# Minibinder design against a bacterial ArsR family transcriptional regulator

Target sequence: MQEIAAISKALGEENRLRAVTALQGREMCVCQLTELLGLAPSTVSKHMAVLRAAGLVESWKEGRWVHYRLANRGAPPAVRQALAWAAKWLQGSPRARQDAARLKKILRLDKEELCRRQGRCRG

Starting binder sequence: MFKELARQFKVADKITKRAVNSGMSEEEARRFVLEELKRNGITGDEELAYFLSLAISLFKYLKN

Modelled complex:
Amino acid sequence: MQEIAAISKALGEENRLRAVTALQGREMCVCQLTELLGLAPSTVSKHMAVLRAAGLVESWKEGRWVHYRLANRGAPPAVRQALAWAAKWLQGSPRARQDAARLKKILRLDKEELCRRQGRCRG
Amino acid sequence: MFKELARQFKVADKITKRAVNSGMSEEEARRFVLEELKRNGITGDEELAYFLSLAISLFKYLKN
Repeated sequence: MQEIAAISKALGEENRLRAVTALQGREMCVCQLTELLGLAPSTVSKHMAVLRAAGLVESWKEGRWVHYRLANRGAPPAVRQALAWAAKWLQGSPRARQDAARLKKILRLDKEELCRRQGRCRG
Repeated sequence: MFKELARQFKVADKITKRAVNSGMSEEEARRFVLEELKRNGITGDEELAYFLSLAISLFKYLKN
């Protein structure tokens, strides 16, 4: 249950909560998350690593793109409860609606172009 | 709301670690955590119930 030790620390940061909220009900590549959050690519990668270490998100590669989703129903109860709590309080809030509207536009963009502009395709 | 929730998670993390480091029993930790959550401005019934449950789950894990 190493995840339980990390949950409070992982969710104790505003932009990590934005990432979790954006991932509700969907998968996103790291380039889309970077575009949404408006942070440096390396900073977003570090945030996602913190969330993954706490068991709050899962990641996988699809070609050269890293993708994320929230932990599923097989995750420990404490992880599922923390994600549900965050959803309860943040979903529908003004910032969440603003992020959702921006995300709708971001999801229509070419992933290769986003990754290239962010300097991720060179690695 | 994002800022405040993040703050509440930080508070829960800090309080739980203090209870473990002080060598409290589970009963002592429940009282301590509840009082500290309130002292740190977490006073709604649902918020208290959730964060107390989270903190005690973490406390039990760290004590074992």

All structures and binding changes were computed predictions, and none was checked by experiment.

## Variant 1

The starting binder, the first template, received tyrosine in place of Lys3 and tryptophan in place of both Leu5 and Glu46. On the target, Lys3 had grazed Glu14, Leu5 had contacted Leu17, Ala86 and Leu90, and Glu46 had formed a salt bridge with Lys88. Predicted affinity was far lower. No reliable pose emerged, perhaps because tryptophan overfilled the leucine's hydrophobic site.

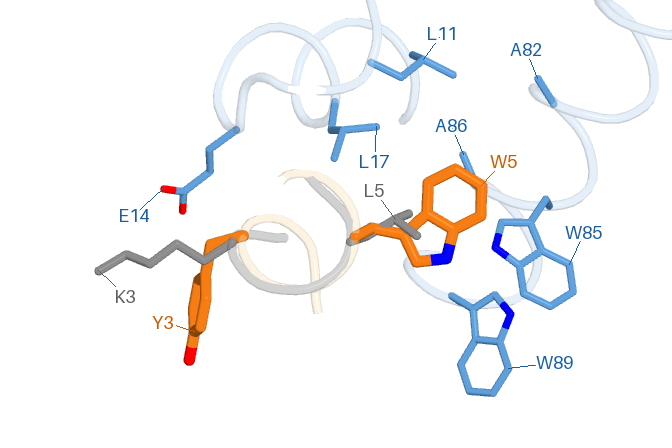
Tryptophan and tyrosine (orange) in place of binder Leu5 and Lys3 (gray), overlaid on the template's pose, with target Glu14, Leu17 and Ala86 (blue). Here and below, any dashes link polar atoms that lie close in one sampled model; the text follows the consensus of the predictions, so the two can differ.

## Variant 2

The binder took threonine in place of Lys10, tryptophan in place of Glu46, tyrosine in place of Leu58 and leucine in place of Tyr61. The originals had touched target Gly12, Lys88, Ala5 and the N-terminus, respectively. This variant was predicted to bind far worse. Thr10 hydrogen-bonded to the target's Gly12 backbone and Tyr58 met target Ala6 and Ile7, but the lost salt bridge and thinner N-terminal contact may have outweighed both.

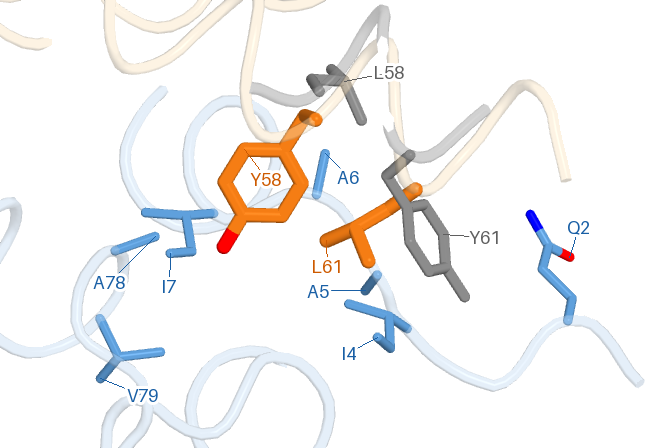
Tyrosine and leucine in place of binder Leu58 and Tyr61, with target Ile4, Ala5, Ala6 and Ile7.

## Variant 3

The substitutions were glutamate in place of both Phe2 and Tyr61, arginine in place of Lys14 and phenylalanine in place of Tyr50. On the target, Phe2 had covered a patch including Leu17, Arg18 and Arg95, Tyr50 had met Trp85, and Tyr61 the N-terminus; Lys14 had no steady partner. Predicted affinity was higher, and this became the template.

Glu2 hydrogen-bonded to target Ser93 and lay against Arg95, whose positive charge plausibly suited it. Phe50 added target Ala82, Glu61 kept only target Ile4, and Arg14 stayed free. No single substitution could be credited.

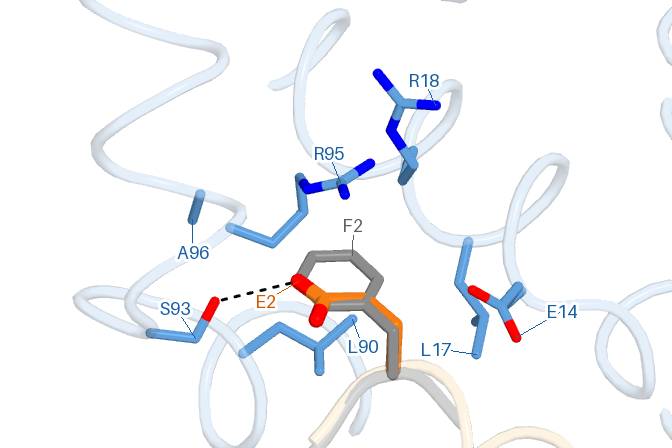
Glutamate in place of binder Phe2, with target Glu14, Leu90, Ser93 and Arg95.

## Variant 4

Phenylalanine went in place of binder Gln8, valine in place of Phe50 and leucine in place of Glu61. Gln8 had brushed target Trp89, Phe50 had rested on Ala82 and Trp85, and Glu61 on Ile4. Predicted affinity was much lower. The binder docked differently, with Leu61 beside target Leu17 and Leu90, possibly drawn to that hydrophobic patch.

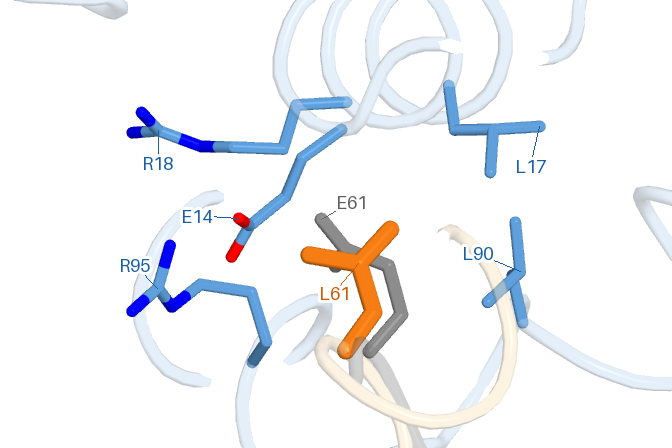
Leucine in place of binder Glu61, with the template overlaid on the variant's pose, near target Leu17 and Leu90.

## Variant 5

This binder had tyrosine in place of Ala6, methionine in place of Phe9 and isoleucine in place of Phe50. On the target, Ala6 had touched Gly12 and Glu13, Phe9 had met Ser8 and Leu11, and Phe50 had met Ala82 and Trp85. It was predicted to bind much worse. No dependable complex was modelled; tyrosine may not have fitted where alanine approached the target backbone.

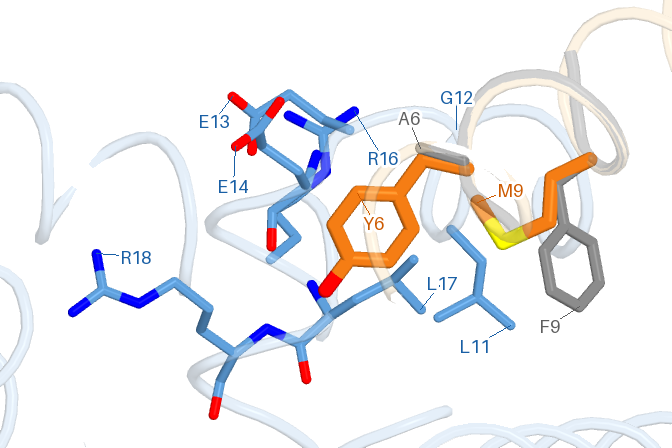
Methionine and tyrosine in place of binder Phe9 and Ala6, overlaid on the template's pose, with target Leu11, Gly12 and Glu13.

## Variant 6

The binder carried leucine in place of both Glu2 and Glu47, isoleucine in place of Leu58 and serine in place of Glu61. Glu2 had bonded to target Ser93, Glu47 had touched Trp85, and the other two Ile4. Predicted affinity was lower. Leu2 reached target Leu17 and Arg18 without the hydrogen bond, while binder Leu5 gained target Trp85 but lost Leu17, Ala86 and Trp89. Either loss could have mattered.

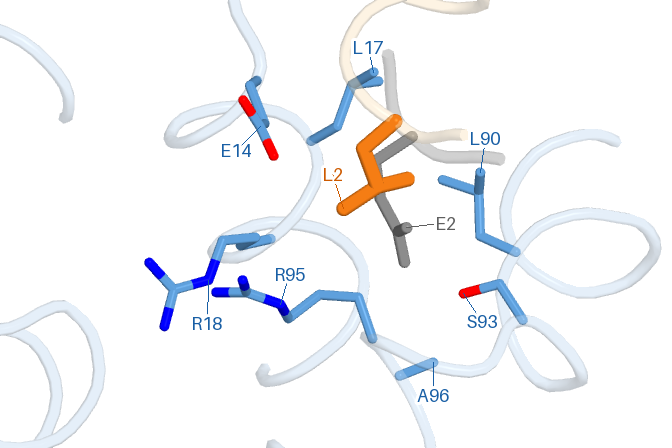
Leucine in place of binder Glu2, with target Leu17, Arg18, Ser93 and Arg95.

## Variant 7

Arginine stood in place of binder Glu4, phenylalanine in place of Leu5, alanine in place of Glu46 and tyrosine in place of Phe50. The originals had lined the target helix bearing Trp85 and Trp89, with Glu46 paired to target Lys88. The variant was predicted to bind far worse. Its pose was uncertain, leaving crowding at position 5 and the removed salt bridge as untested explanations.

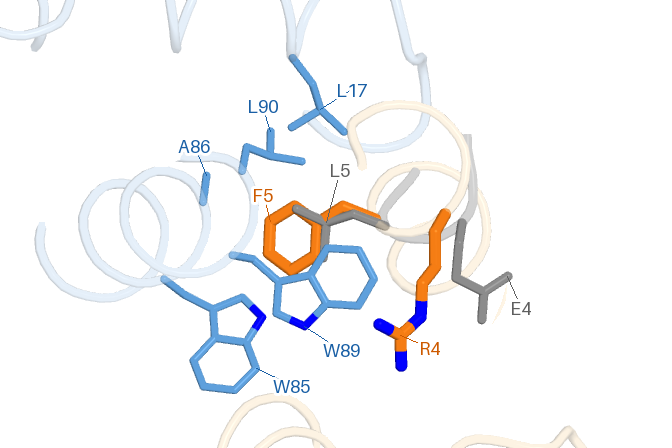
Phenylalanine and arginine in place of binder Leu5 and Glu4, overlaid on the template's pose, with target Leu17, Trp89 and Leu90.

## Variant 8

The substitutions were isoleucine in place of Gln8, leucine in place of Ala12, glutamate in place of Leu54 and valine in place of Leu62. Gln8 had skimmed target Trp89, Ala12 and Leu54 had skimmed Ser8, and Leu62 had contacted Ala5. Predicted affinity fell sharply. Ile8, Glu54 and Val62 met target Trp89, Gln81 and Ile4, respectively, and Phe50 left target Ala82. Partly burying a charge at position 54 may have been costly.

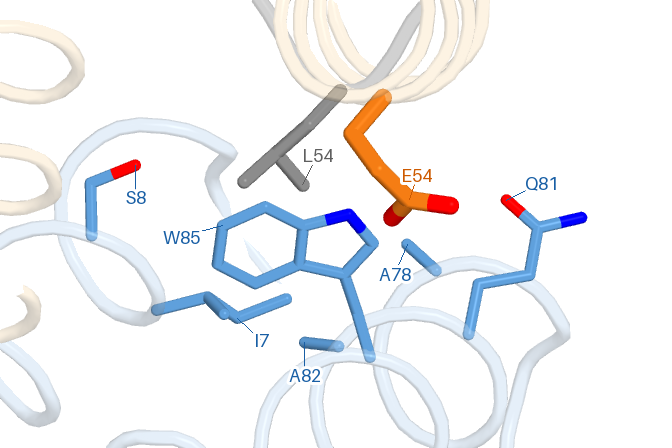
Glutamate in place of binder Leu54, with target Ile7, Gln81 and Ala82.

## Variant 9

The binder received lysine in place of Ala49 and alanine in place of both Ser57 and Leu58. Only Leu58 had made steady contact, with target Ile4 and Ala5. This variant was predicted to bind far better and became the template.

Ala57 met target Ile4, Ala58 kept both of the leucine's partners, and Lys49 had none. Binder Met1 gained target Leu90, Leu54 gained target Ile7, and Glu61 gained a hydrogen bond to the target's Ile4 backbone. The small alanines probably let the helices sit closer, although no substitution was tested alone.

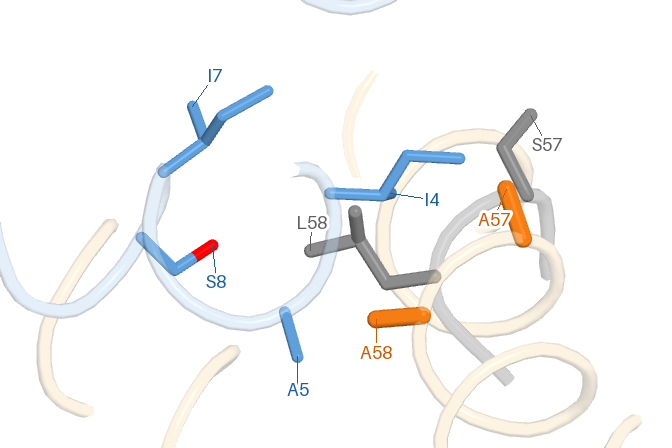
Alanine in place of binder Ser57 and Leu58, with target Ile4, Ala5, Ile7 and Ser8.

## Variant 10

Lysine went in place of binder Glu2, aspartate in place of Glu47 and leucine in place of Glu61. These glutamates had hydrogen-bonded, respectively, to target Ser93, Trp89 and the backbone of Glu3, Ile4 and Ala5. Predicted affinity was far lower. No convincing pose was found, plausibly because leucine could not accept those backbone bonds and lysine repelled target Arg95.

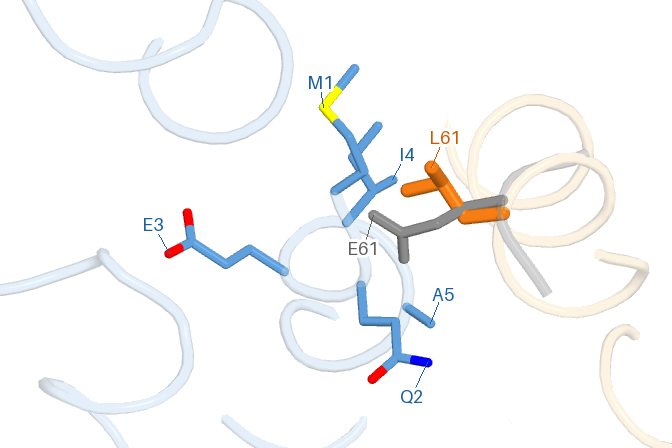
Leucine in place of binder Glu61, overlaid on the template's pose, with target Met1 through Ala5.

## Variant 11

This binder had leucine in place of Asp13, tryptophan in place of Phe50, isoleucine in place of Leu54 and methionine in place of Glu61. Their target partners had included Lys9, Trp85, Ile7 and the N-terminal backbone, respectively. It was predicted to bind much worse. The binder repositioned, bringing Met61 to target Leu17, Leu90 and Arg95, perhaps for want of its glutamate anchor.

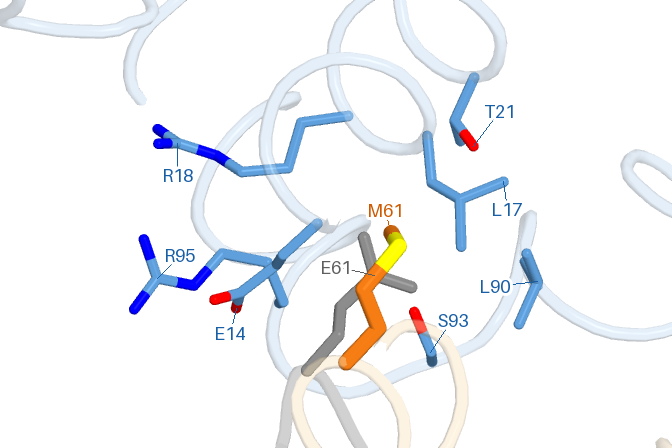
Methionine in place of binder Glu61, with the template overlaid on the variant's pose, near target Leu17, Leu90 and Arg95.

## Variant 12

The binder took serine in place of Glu2, tyrosine in place of Ala6 and tryptophan in place of Phe9, whose target contacts had included Ser93, Gly12 and Leu11, respectively. Predicted affinity dropped steeply. In an altered pose, Ser2 and Tyr6 lacked steady partners and Trp9 lay on target Gln81, Ala82 and Trp85. The larger rings probably did not fit the original site.

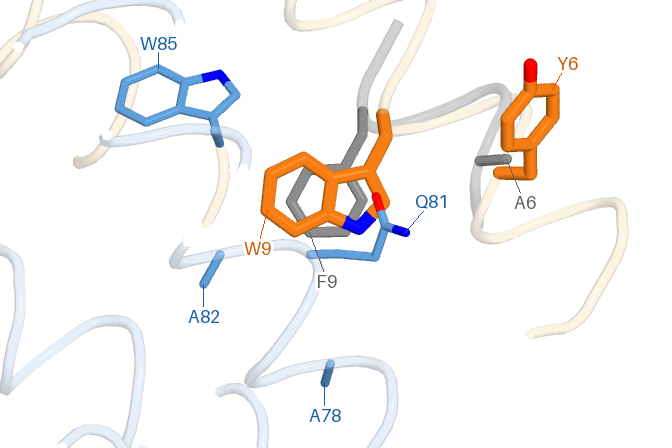
Tryptophan and tyrosine in place of binder Phe9 and Ala6, with the template overlaid on the variant's pose, near target Gln81 and Trp85.

## Variant 13

The substitutions were serine in place of Glu2, glutamate in place of Ala6, aspartate in place of Lys10 and glutamine in place of Lys17. Glu2 had bonded to target Ser93, Ala6 and Lys10 had touched Gly12, and Lys17 had sat near the target's like-charged Lys9. Predicted affinity was much lower. The binder shifted, largely disengaging positions 2, 6 and 10 and setting Gln17 on target Trp89. Target Glu13 and Glu14 may have repelled the new acids.

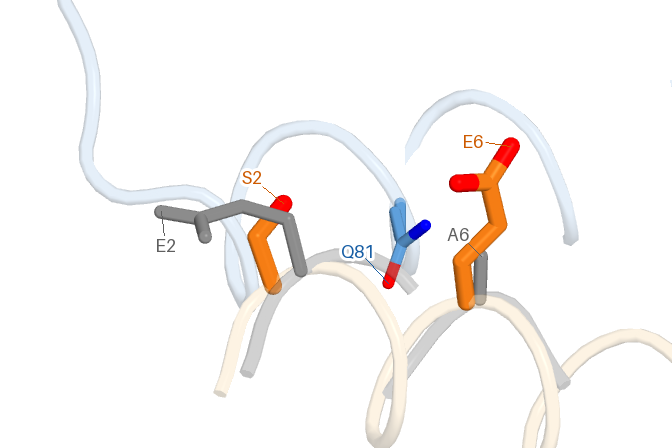
Serine and glutamate in place of binder Glu2 and Ala6, with the template overlaid on the variant's pose, near target Gln81.

## Variant 14

Tyrosine stood in place of binder Lys3, tryptophan in place of Glu46 and glutamate in place of Ala58. On the target, Lys3 had grazed Glu14, Glu46 had touched Trp85, and Ala58 had met Ile4 and Ala5. The variant was predicted to bind far worse. It could not be placed reliably; glutamate was possibly too large and polar for position 58.

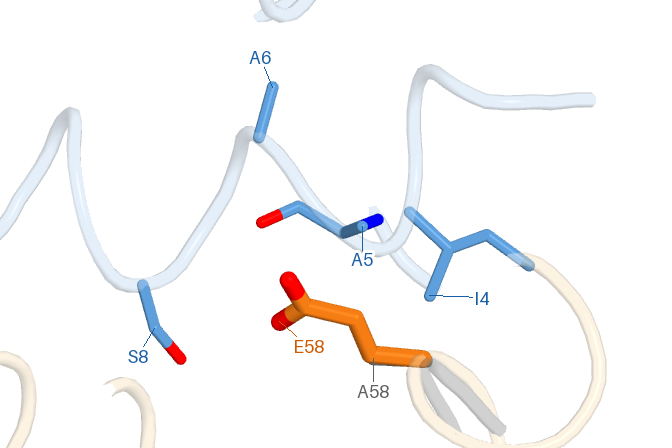
Glutamate in place of binder Ala58, overlaid on the template's pose, with target Ile4 and Ala5.

## Variant 15

The binder carried serine in place of Ala6, aspartate in place of Asn21 and tyrosine in place of Glu61. Ala6 had touched target Gly12 and Glu13, Glu61 had held the target's N-terminal backbone, and Asn21 had been free. Predicted affinity was far lower. The complex rearranged, with Tyr61 by target Leu17 and Leu90, again suggesting that Glu61 helped set the orientation.

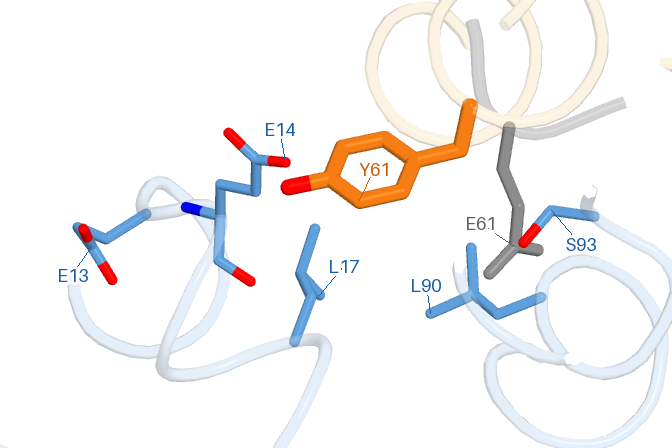
Tyrosine in place of binder Glu61, with the template overlaid on the variant's pose, near target Glu14, Leu17 and Leu90.

## Variant 16

Leucine went in place of binder Met1, alanine in place of Glu2 and glycine in place of Leu54. The first two had shared target Leu90 and Ser93, and Leu54 had touched Ile7. This design was predicted to bind much worse. With no trustworthy pose, contacts could not explain why, though glycine may have destabilized the binder's third helix.

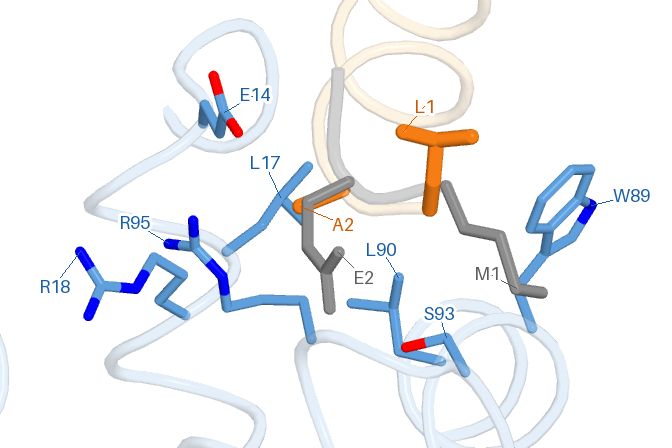
Leucine and alanine in place of binder Met1 and Glu2, with target Trp89, Leu90, Ser93 and Arg95.

## Variant 17

The binder received isoleucine in place of Glu2 and proline in place of both Gln8 and Glu47. Glu2 had bonded to target Ser93, and Glu47 to target Trp89, which Gln8 had brushed. Predicted affinity was much lower. Ile2 reached target Leu17 and Arg18, and Pro47 lay on Trp85 and Trp89, but both hydrogen bonds vanished and binder Met1 lost its contacts. The prolines probably also strained their helices.

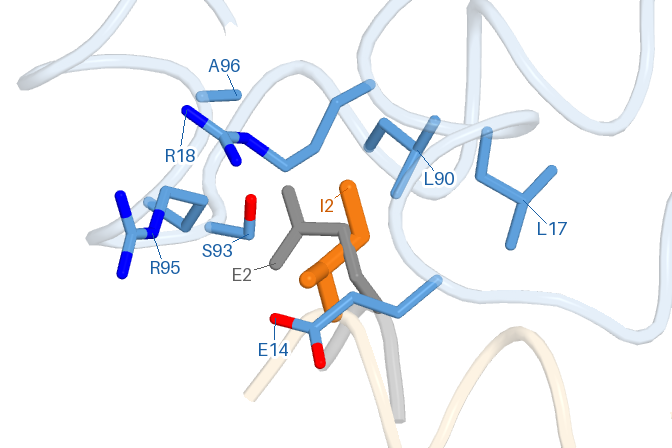
Isoleucine in place of binder Glu2, with target Leu17, Arg18, Ser93 and Arg95.

## What the predictions favored

The best design was variant 9, which also carried the substitutions of variant 3 and was predicted to bind far better than the start.

Final binder sequence: MEKELARQFKVADRITKRAVNSGMSEEEARRFVLEELKRNGITGDEELKFFLSLAIAAFKELKN

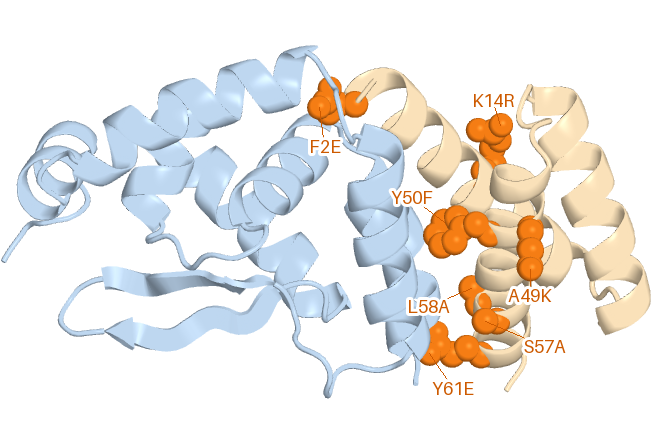
The final complex, with the target pale blue, the binder pale orange and side chains differing from the start as orange spheres.

Substitutions always came in groups, so preferences at single positions remained inferences. On the binder's first helix, the predictions favored glutamate at position 2, beside target Ser93 and Arg95, and leucine at 5, in the hydrophobic site between target Leu17 and Leu90. A small alanine suited position 6, against target Gly12, and phenylalanine suited 9, against target Ser8 and Leu11.

On the third helix, they favored Glu46, Glu47 and Phe50 around target Trp85, leucine at 54 against target Ile7, and alanines at 57 and 58 against target Ile4. Glutamate at 61 appeared to cap the target's first helix by accepting hydrogen bonds from its exposed backbone amides.

The predictions disfavored designs with aromatic bulk at binder positions 5 or 6, acids at 6, 54 or 58, proline or glycine within the contacting helices, or any tested replacement of Glu2 or Glu61.